Scientist: The target is a tetratricopeptide repeat protein from Streptomyces goshikiensis, with this sequence: WAAQAFTELLTDHQRVLGNNHPDTLNSRGNLATWRGKAGDPAGAAQAFTELLTDAVRVLGAEHPLVEAVHRAAAYWREKAERGS

The starting antibody Fv, numbered sequentially along each chain, is: VH: QVQLVQSGAEVKKPGASVKVSCKASGYTFTDYFTNWVRQAPGQGLEWMGLIYPGIGDTNYAQKLQGRVTMTTDTSTSTAYMELRSLRSDDTAVYYCARSEDDDGADYWGQGTLVTVSS VL: DIQMTQSPSSLSASVGDRVTITCKASQNVELLEGWYQQKPGKAPKRLIYSTSKLDSGVPSRFSGSGSGTEFTLTISNLQPEDFATYYCQQPFLFIHTFGQGTKLEIK

Backbone model:
């Protein structure tokens, strides 16, 4: 199923490309998305928050991906607080 | 039943602004994104941006940054899209569309034709 | 922004045919890709989401597949109502991108 497939892809990207390669960051975003869609919005919010920290460090605070990750973290946090 | 009903067609001159409305019904407006997508005559679909009414967060297509503003009125479940400094190539049908999470849009408004002519 | 490139731009086929439309993403959008059908004068209609999941009421002759950067829409046993324009779309991180469209015409 989707979460397991993304976990395997992330492990491969980390092994081959390193934790901070743009493709690894993209894989982390996909995994966080599918966590939220699988009914874990709090886990998704946490994953996006951790990704945000690394994306700022690697890409810089003004990079468009950083803004997107920030919005995703806010979205999943709000959804978790609504009690879904 | 989910429904998105848009304001009527508009004719504008270059340099003007247009504001299109989109009234939502049949769902909890603040739980979903409202997207705006336009289609020039004979052309494909172009995503313009979205707004999440729950937080008021917006994200605009890079091409339109600085010219577009998306807002909502949660008391009337209505989304608005304003496009400024209109040009002839902004002539298009403008759609609002609902989406959930990272899924693409599932319900679409009927479209609003905006014609920009000198 | 992620680019979505569709092929072919147009396609002629007969009722009963099987056709395939391909979409390529400029970066990995894993399992989030979707497909839309649009008829003249109408709003688009979502057919497929999450790469391969059929939307409610969509006939099983429509199928989607793909992973990573390459995705396909397959329509088996074409019917007269299937002649339309088709768009792929990705929604990753709340930034949406459509392909340029494929017009499917009756031969």
């Amino acid at each position: 199923w989707a979460a397991q497939a993304f976990t395997e892809l992330l492990t491969d990207h980390q092994r081959v490309l390193g934790n901070n390669h743009p493709d690894t960051l993209n894989s982390r975003g996909n995994l966080a998305t599918w966590r939220g869609k699988a009914g874990d919005p709090a886990g998704a919010a946490q994953a996006f928050t951790e990704l945000l920290t690394d994306a700022v460090r690697v890409l810089g605070a003004e990079h468009p991906l950083v803004e997107a990750v920030h919005r995703a973290a806010a979205y999943w946090r709000e959804k978790a607080e609504r009690g879904s | 039943q989910v429904q998105l009903v848009q304001s009527g067609a508009e004719v504008k001159k270059p340099g003007a602004s247009v504001k299109v409305s989109c009234k939502a019904s049949g769902y909890t407006f603040t739980d979903y994104f409202t997207n705006w997508v336009r289609q020039a005559p004979g052309q494909g679909l172009e995503w313009m941006g979205l707004i999440y009414p729950g937080i008021g967060d917006t994200n605009y297509a890079q091409k339109l940054q600085g010219r577009v503003t998306m807002t909502t009125d949660t008391s009337t479940s209505t989304a608005y899209m304003e496009l400024r400094s209109l040009r002839s190539d902004d002539t298009a049908v403008y759609y609002c569309a609902r989406s959930e999470d990272d899924d693409g849009a599932d319900y679409w408004g009927q479209g609003t034709l905006v014609t920009v002519s000198s | 922004d992620i680019q979505m490139t569709q092929s072919p731009s147009s396609l002629s086929a007969s009722v009963g045919d099987r056709v395939t439309i391909t979409c390529k993403a400029s970066q990995n959008v894993e399992l989030l890709e979707g497909w839309y059908q649009q008829k003249p004068g109408k709003a688009p209609k979502r057919l497929i989401y999450s790469t391969s999941k059929l939307d409610s009421g969509v006939p099983s002759r429509f199928s989607g597949s793909g992973s990573g950067t390459e995705f396909t829409l397959t329509i088996s046993n074409l019917q007269p109502e299937d002649f339309a324009t088709y768009y792929c779309q990705q929604p990753f991180l709340f930034i949406h991108t459509f392909g340029q469209g494929t017009k499917l015409e009756i031969k």

All structures and outcomes here are model-based predictions, untested by experiment.

Does the mutant with VH D103T and VL F94L show enhanced predicted affinity over the starting design?

Colleague: No, greatly diminished. VH D103 in CDR-H3 forms a salt bridge with target K37, and VL F94 in CDR-L3 rests against target A72 and Y75. The mutant gives up both a charge and an aromatic ring, and has no reliably modelled binding mode, so their effects can't be separated. The starting sequence remains the working design.

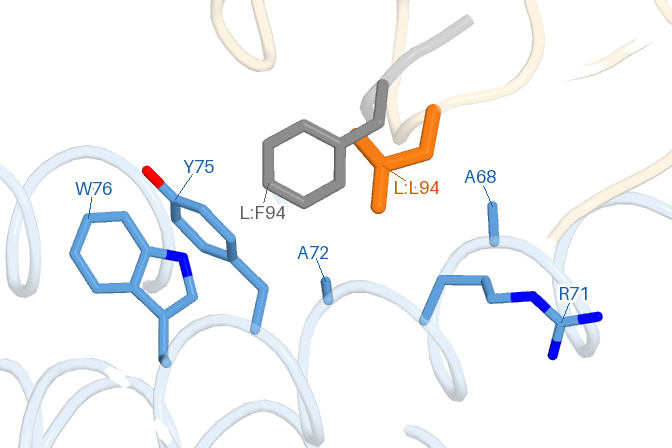
VL F94L near target A72, Y75 and W76, with the old side chain gray, the new one orange and target residues blue. Here and below, any dashes link polar atoms that lie close in one sampled model; a bond that most other predictions lack is treated as absent in the text.

Scientist: If you tried VH D57I with VL F94W, what outcome would you anticipate?

Colleague: A steep predicted decline, so neither is kept. VH D57 in CDR-H2 only grazes target R71, though isoleucine removes a potentially helpful charge. Tryptophan may be awkward where VL F94 meets target A72 and Y75. The mutant can't be placed with confidence, so both ideas are guesses.

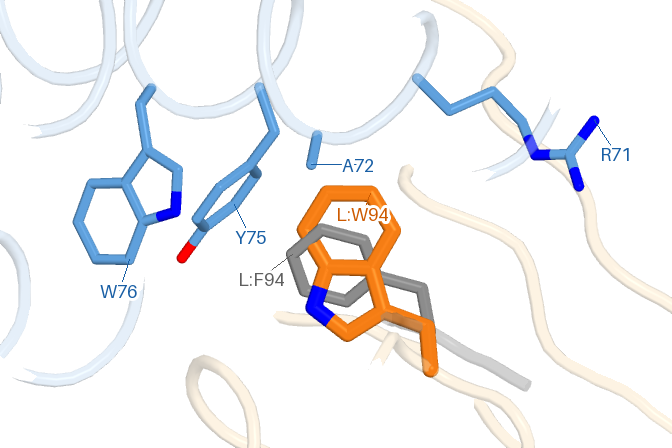
VL F94W near target R71, A72, Y75 and W76.

Scientist: Is VH Y52V expected to be affinity-enhancing or affinity-reducing?

Colleague: Expected to be strongly reducing, and it is dropped. This CDR-H2 tyrosine lies against target Y75 and E78 and hydrogen-bonds to E78. Valine has neither its reach nor its hydroxyl, which probably explains why no dependable complex emerges.

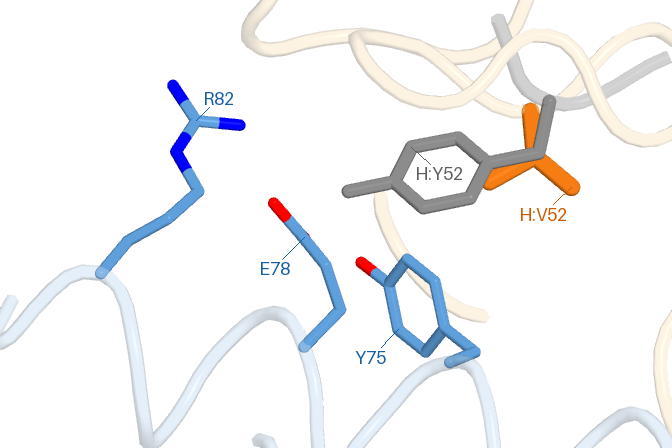
VH Y52V near target Y75, E78 and R82.

Scientist: Does VH N59G enhance predicted affinity over the working design?

Colleague: Yes, it does. The CDR-H2 asparagine sits against target R71, whereas glycine hardly reaches it, and VH D101 also loses its packing with target Y75. Those losses don't explain a gain, though removing the side chain might relieve crowding or let the backbone settle. VH N59G joins the working design.

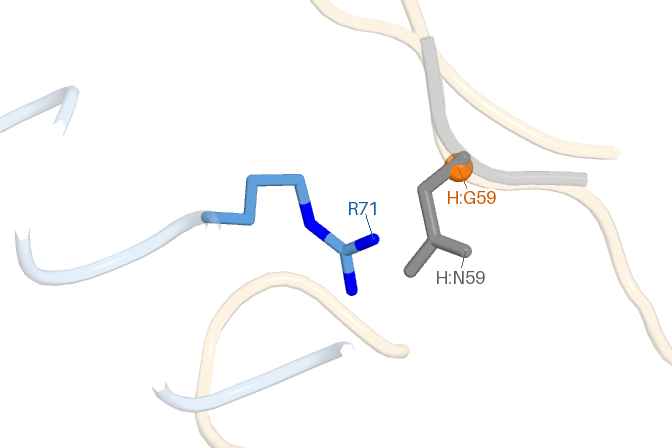
VH N59G beside target R71.

Scientist: What would you anticipate from VH G59E at that same position?

Colleague: A predicted decline. Glutamate restores packing with target R71 and adds a salt bridge to it, while VL L93 picks up target G29. But the new negative charge also sits near target E67. That repulsion, or simply having a side chain here again, may outweigh the bridge. Glycine stays.

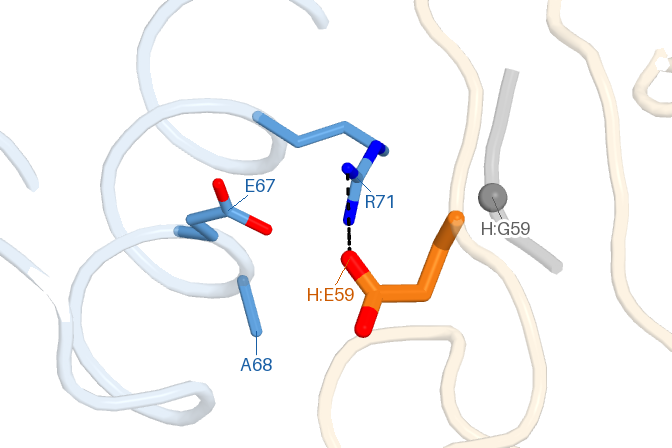
VH G59E near target E67, A68 and R71.

Scientist: Is VH D31Q expected to raise or lower affinity?

Colleague: Expected to raise it. In CDR-H1, aspartate's salt bridge with target R82 gives way to a hydrogen bond and packing from the longer, neutral glutamine. Elsewhere, VH F33 meets target R71, and backbone hydrogen bonds link VH D101 to target K37 and VL E30 to target W34. The benefit may come from this broader fit, and we carry VH D31Q forward.

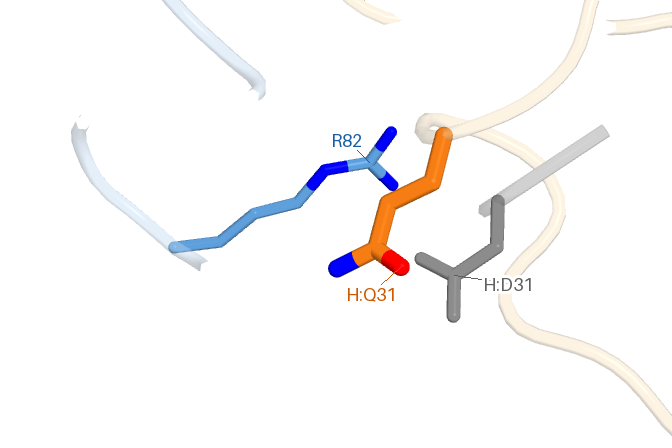
VH D31Q beside target R82.

Scientist: Does the neighboring substitution, VH T30H, enhance predicted affinity?

Colleague: No, it is comparable. Threonine and histidine alike only skim target E78. VL Q27 gains a hydrogen bond to target N26, while VH Y52 loses its packing with target E78. The position seems peripheral, and we keep threonine.

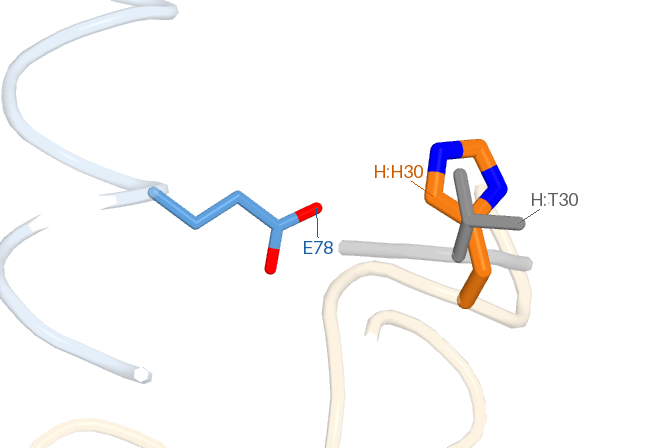
VH T30H beside target E78.

Scientist: If you tried VL L93H, what would you anticipate for binding?

Colleague: A decline in the prediction. This CDR-L3 leucine nestles among target F48, A68 and V69. Histidine instead contacts target G29 and L65 and hydrogen-bonds to the backbone of target N26. CDR-H3 gains polar contacts, but VL E30 loses its bond to target W34, and VL L32 leaves target K37. The nonpolar patch probably suits leucine better, so it stays.

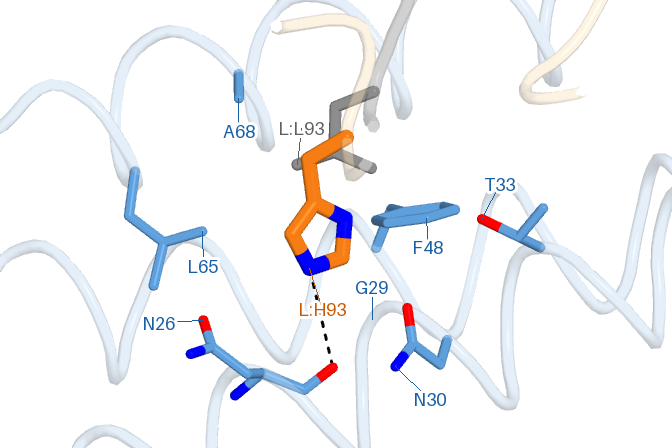
VL L93H among target N26, G29, F48, L65 and A68.

Scientist: Are VH Y52G and VH D103S together expected to enhance or reduce affinity?

Colleague: Expected to reduce it greatly, and we take neither. Glycine removes the ring that meets target Y75 and E78, and serine removes the charge paired with target K37. No trustworthy arrangement is found. The earlier valine mutant suggests that losing the tyrosine could be enough, but this pair can't show it.

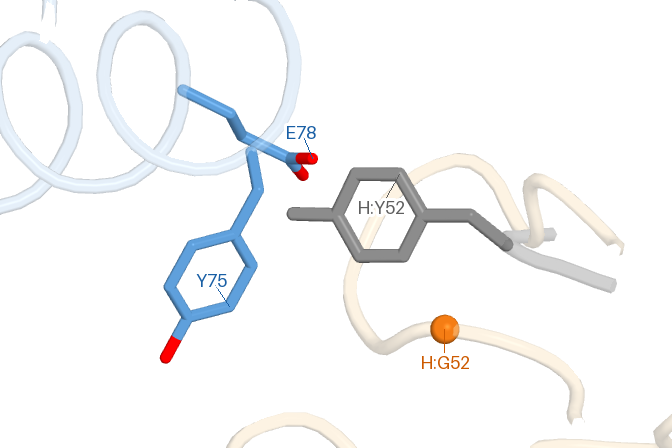
VH Y52G near target Y75 and E78.

Scientist: Does VH D103T on its own show enhanced predicted affinity?

Colleague: No, diminished. Threonine only brushes target K37, where aspartate forms a salt bridge. VH D101 takes up a bridge to that lysine but loses hydrogen bonds to it and to target Y75, and VH F33 leaves target R71. The neighbor apparently can't compensate, so we retain VH D103. The drop is smaller than with VL F94L included, which hints that F94 matters too, although the background has changed.

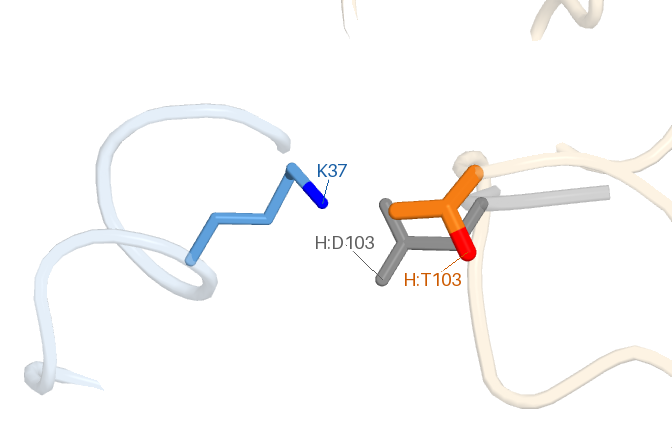
VH D103T beside target K37.

Scientist: What would you anticipate from VL E30Q with VL H96L?

Colleague: A predicted improvement. In CDR-L1, glutamate contacts target N30 and makes a backbone hydrogen bond with target W34. Glutamine lies against target F6 and N30 and hydrogen-bonds to N30, so a neutral amide may suit this partly aromatic surface. VL position 96 has no lasting target contact with either residue, but could influence loop shape. Neither gets sole credit, and both enter the working design.

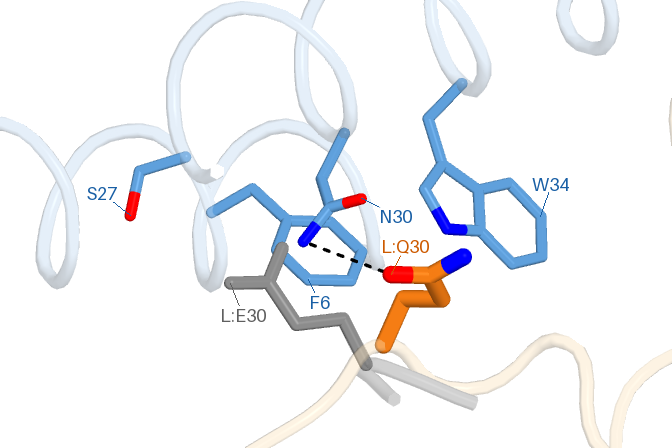
VL E30Q near target F6, N30 and W34.

Scientist: Is VH I55V with VH E100V expected to be enhancing or reducing for affinity?

Colleague: Expected to be neither. Shortening VH I55 in CDR-H2 loses its contact with target A74. In CDR-H3, VH E100 only skirts target Y75 and K79, while valine settles against Y75, though VH D101 loses its backbone hydrogen bond to that tyrosine. The gains and losses may cancel, and the working design is unchanged.

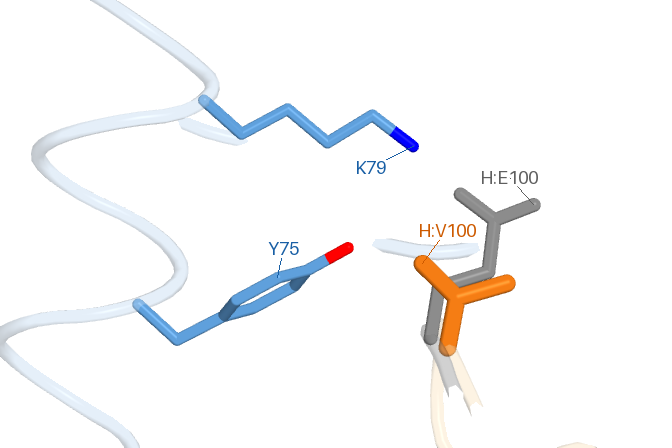
VH E100V near target Y75 and K79.

Scientist: Does VH Q31D with VH I55R enhance predicted affinity?

Colleague: No, it comes out comparable. Aspartate trades glutamine's hydrogen bond with target R82 for a salt bridge. Arginine keeps isoleucine's contact with target A74 and adds packing and a salt bridge with target E78, while VH Y52 gains a hydrogen bond to target R82. Since glutamine was favored earlier, arginine might be offsetting the reversal, but it isn't tested alone. Neither is adopted.

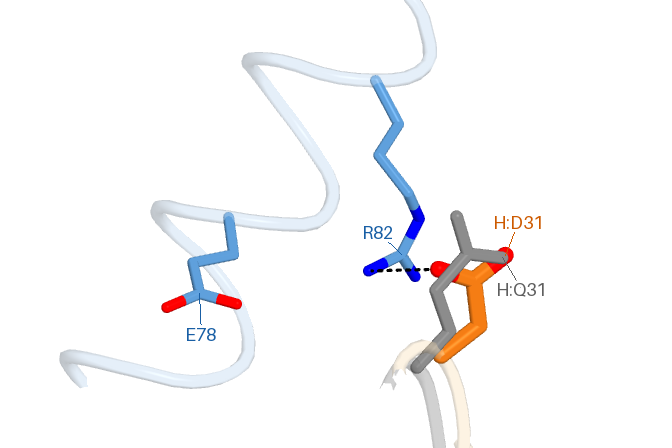
VH Q31D near target E78 and R82.

Scientist: If you combined VH Y52V with VL L32M, what would you anticipate?

Colleague: A large predicted decline. Valine contacts target R71, giving up tyrosine's hold on target Y75 and E78. In CDR-L1, methionine meets target F6 and T33, where leucine meets W34 and K37. VH E100 gains a salt bridge to target K79, but VH Q31 loses its bond to target R82, and VH D101 leaves target W76. VH Y52V was already very damaging alone, so methionine's own effect is unclear. We discard both.

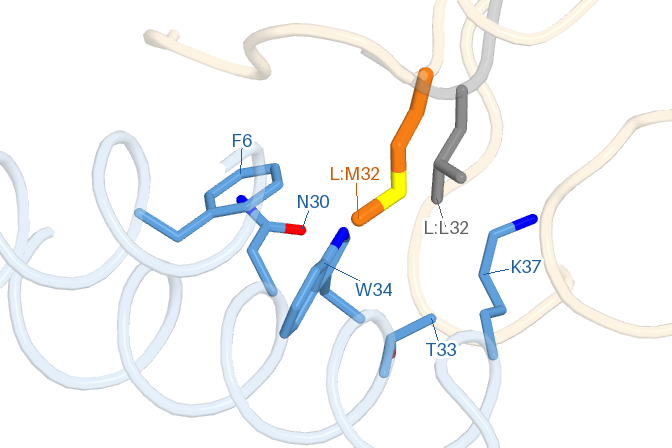
VL L32M near target F6, T33, W34 and K37.

Scientist: Is VL L31T expected to strengthen or weaken binding?

Colleague: Expected to do neither. This CDR-L1 leucine is only loosely near target W1, F6 and W34, and threonine is similarly loose near F6 and N30. VL V29 gains a backbone hydrogen bond to target N30, while VL Q30 and L32 each give up some packing. The loop seems to adjust at little net cost, and leucine remains.

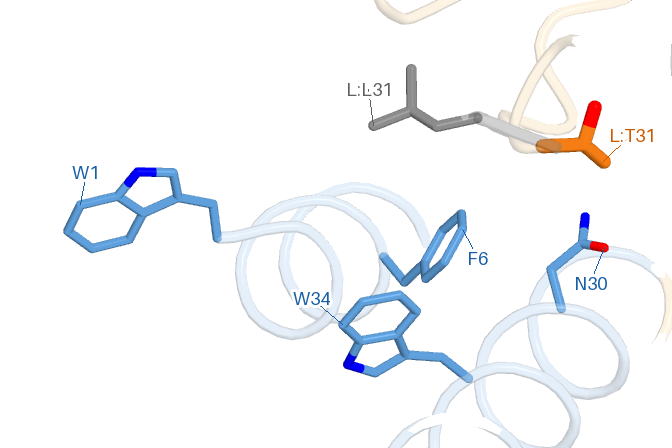
VL L31T near target W1, F6, N30 and W34.

Scientist: Does the mutant with VL S50D and VL K53I show enhanced predicted affinity?

Colleague: Yes, enhanced. In CDR-L2, serine scarcely reaches target W34 and K37, whereas aspartate rests against W34 and forms a salt bridge with K37. VL Q30 also gains target L9, and VL L32 gains target N30. VL position 53 makes no persistent contact either way, though removing its lysine could make the loop more welcoming to target K37. The bridge is a plausible cause, but the substitutions aren't separated. Both go into the working design.

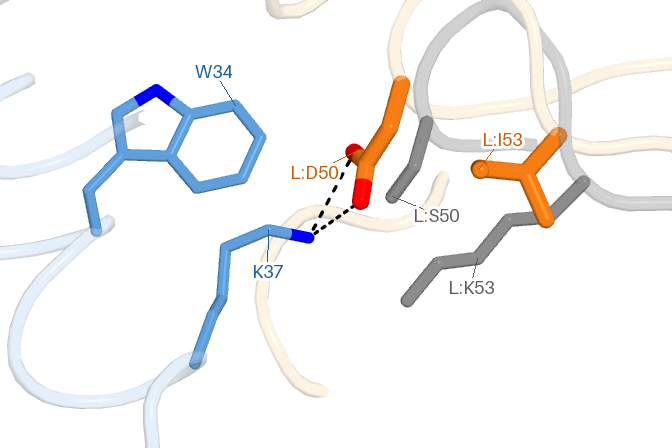
VL S50D and VL K53I, with target W34 and K37.

Scientist: What would you anticipate from VL F92S with VL F94W?

Colleague: A predicted decline. VL F92 in CDR-L3 covers target N26, N30 and L65, while serine keeps only a faint contact with N26. Tryptophan retains target A72 and Y75 and adds W76. However, VH Q31 loses its bond to target R82, VL L31 leaves target F6, and VL L93 leaves target V69. Either the missing ring or the larger one could be responsible, so both phenylalanines stay.

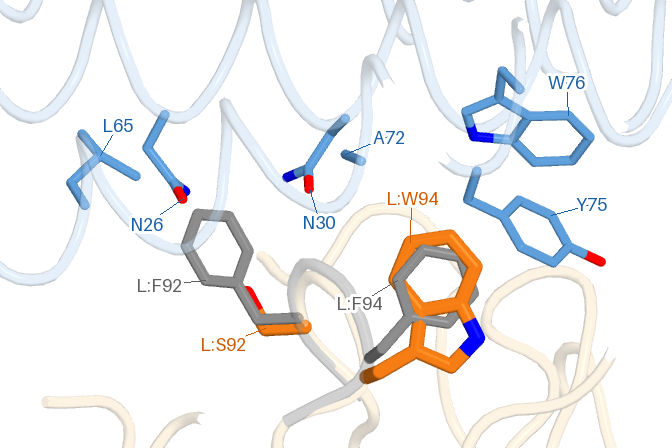
VL F92S and VL F94W near target N26, N30, L65, A72, Y75 and W76.

Scientist: Is VH L50Q expected to be affinity-enhancing or affinity-reducing?

Colleague: Expected to be reducing. This CDR-H2 leucine lies against target R71, and glutamine replaces that packing with a hydrogen bond. VH D57 gains a hydrogen bond to target H70, but VH Q31 loses its own to target R82. Arginine has a long hydrocarbon stem, and nonpolar contact with it may be worth more here than a polar bond. We keep leucine.

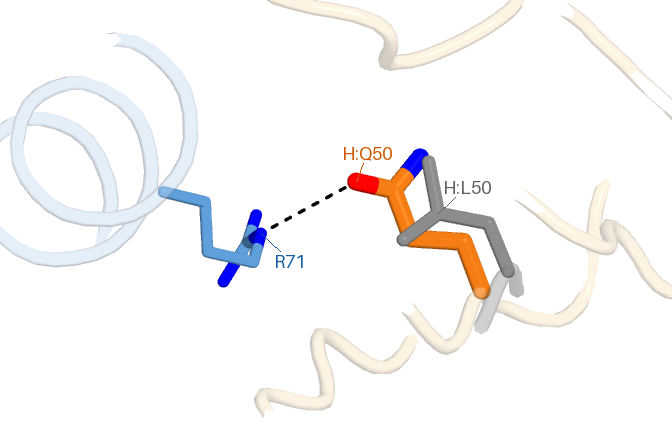
VH L50Q beside target R71.

Scientist: Which design comes out best overall?

Colleague: The one carrying VH D31Q and N59G with VL E30Q, S50D, K53I and H96L. Its interface is modelled with confidence, and it is predicted to bind far better than the start. Its sequence is: VH: QVQLVQSGAEVKKPGASVKVSCKASGYTFTQYFTNWVRQAPGQGLEWMGLIYPGIGDTGYAQKLQGRVTMTTDTSTSTAYMELRSLRSDDTAVYYCARSEDDDGADYWGQGTLVTVSS VL: DIQMTQSPSSLSASVGDRVTITCKASQNVQLLEGWYQQKPGKAPKRLIYDTSILDSGVPSRFSGSGSGTEFTLTISNLQPEDFATYYCQQPFLFILTFGQGTKLEIK

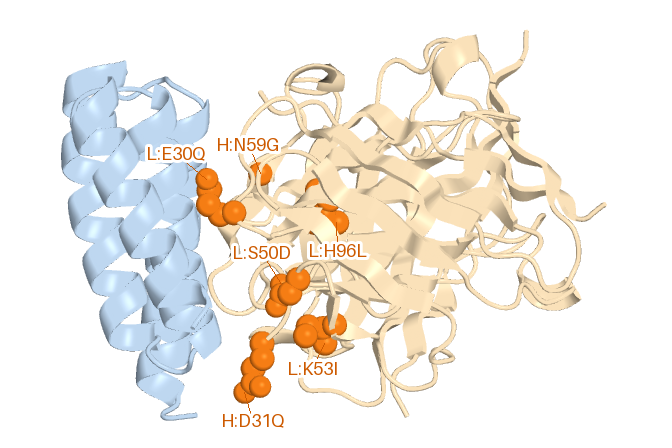
The whole final complex, with the target pale blue, the binder pale orange and side chains that differ from the start as orange spheres.

Scientist: So what does this target want from a binder?

Colleague: The predictions favor aromatic and nonpolar side chains against its helices. VH Y52 is the clearest case, meeting target Y75 and hydrogen-bonding to target E78. VL L93 suits the patch around target F48, A68 and V69, and VH L50 suits target R71. VL F92 and F94 also look worth preserving, though they were changed only alongside other substitutions.

They favor acidic residues around target K37, supplied by VH D103 and probably helped by VL D50. VH D101, never substituted, links that region to target Y75, W76 and K79. Neutral glutamines do well at VH 31, facing target R82, and, as part of a pair, at VL 30, facing target F6 and N30. Glycine is the best residue tried at VH 59, while VH 30 and VL 31 tolerate the changes tried.

The predictions argue against shrinking VH Y52, removing the charge of VH D103, making VH L50 or VL L93 polar, or placing an acid at VH 59 near target E67. They favor a new salt bridge or hydrogen bond only where it suits its surroundings and preserves the packing.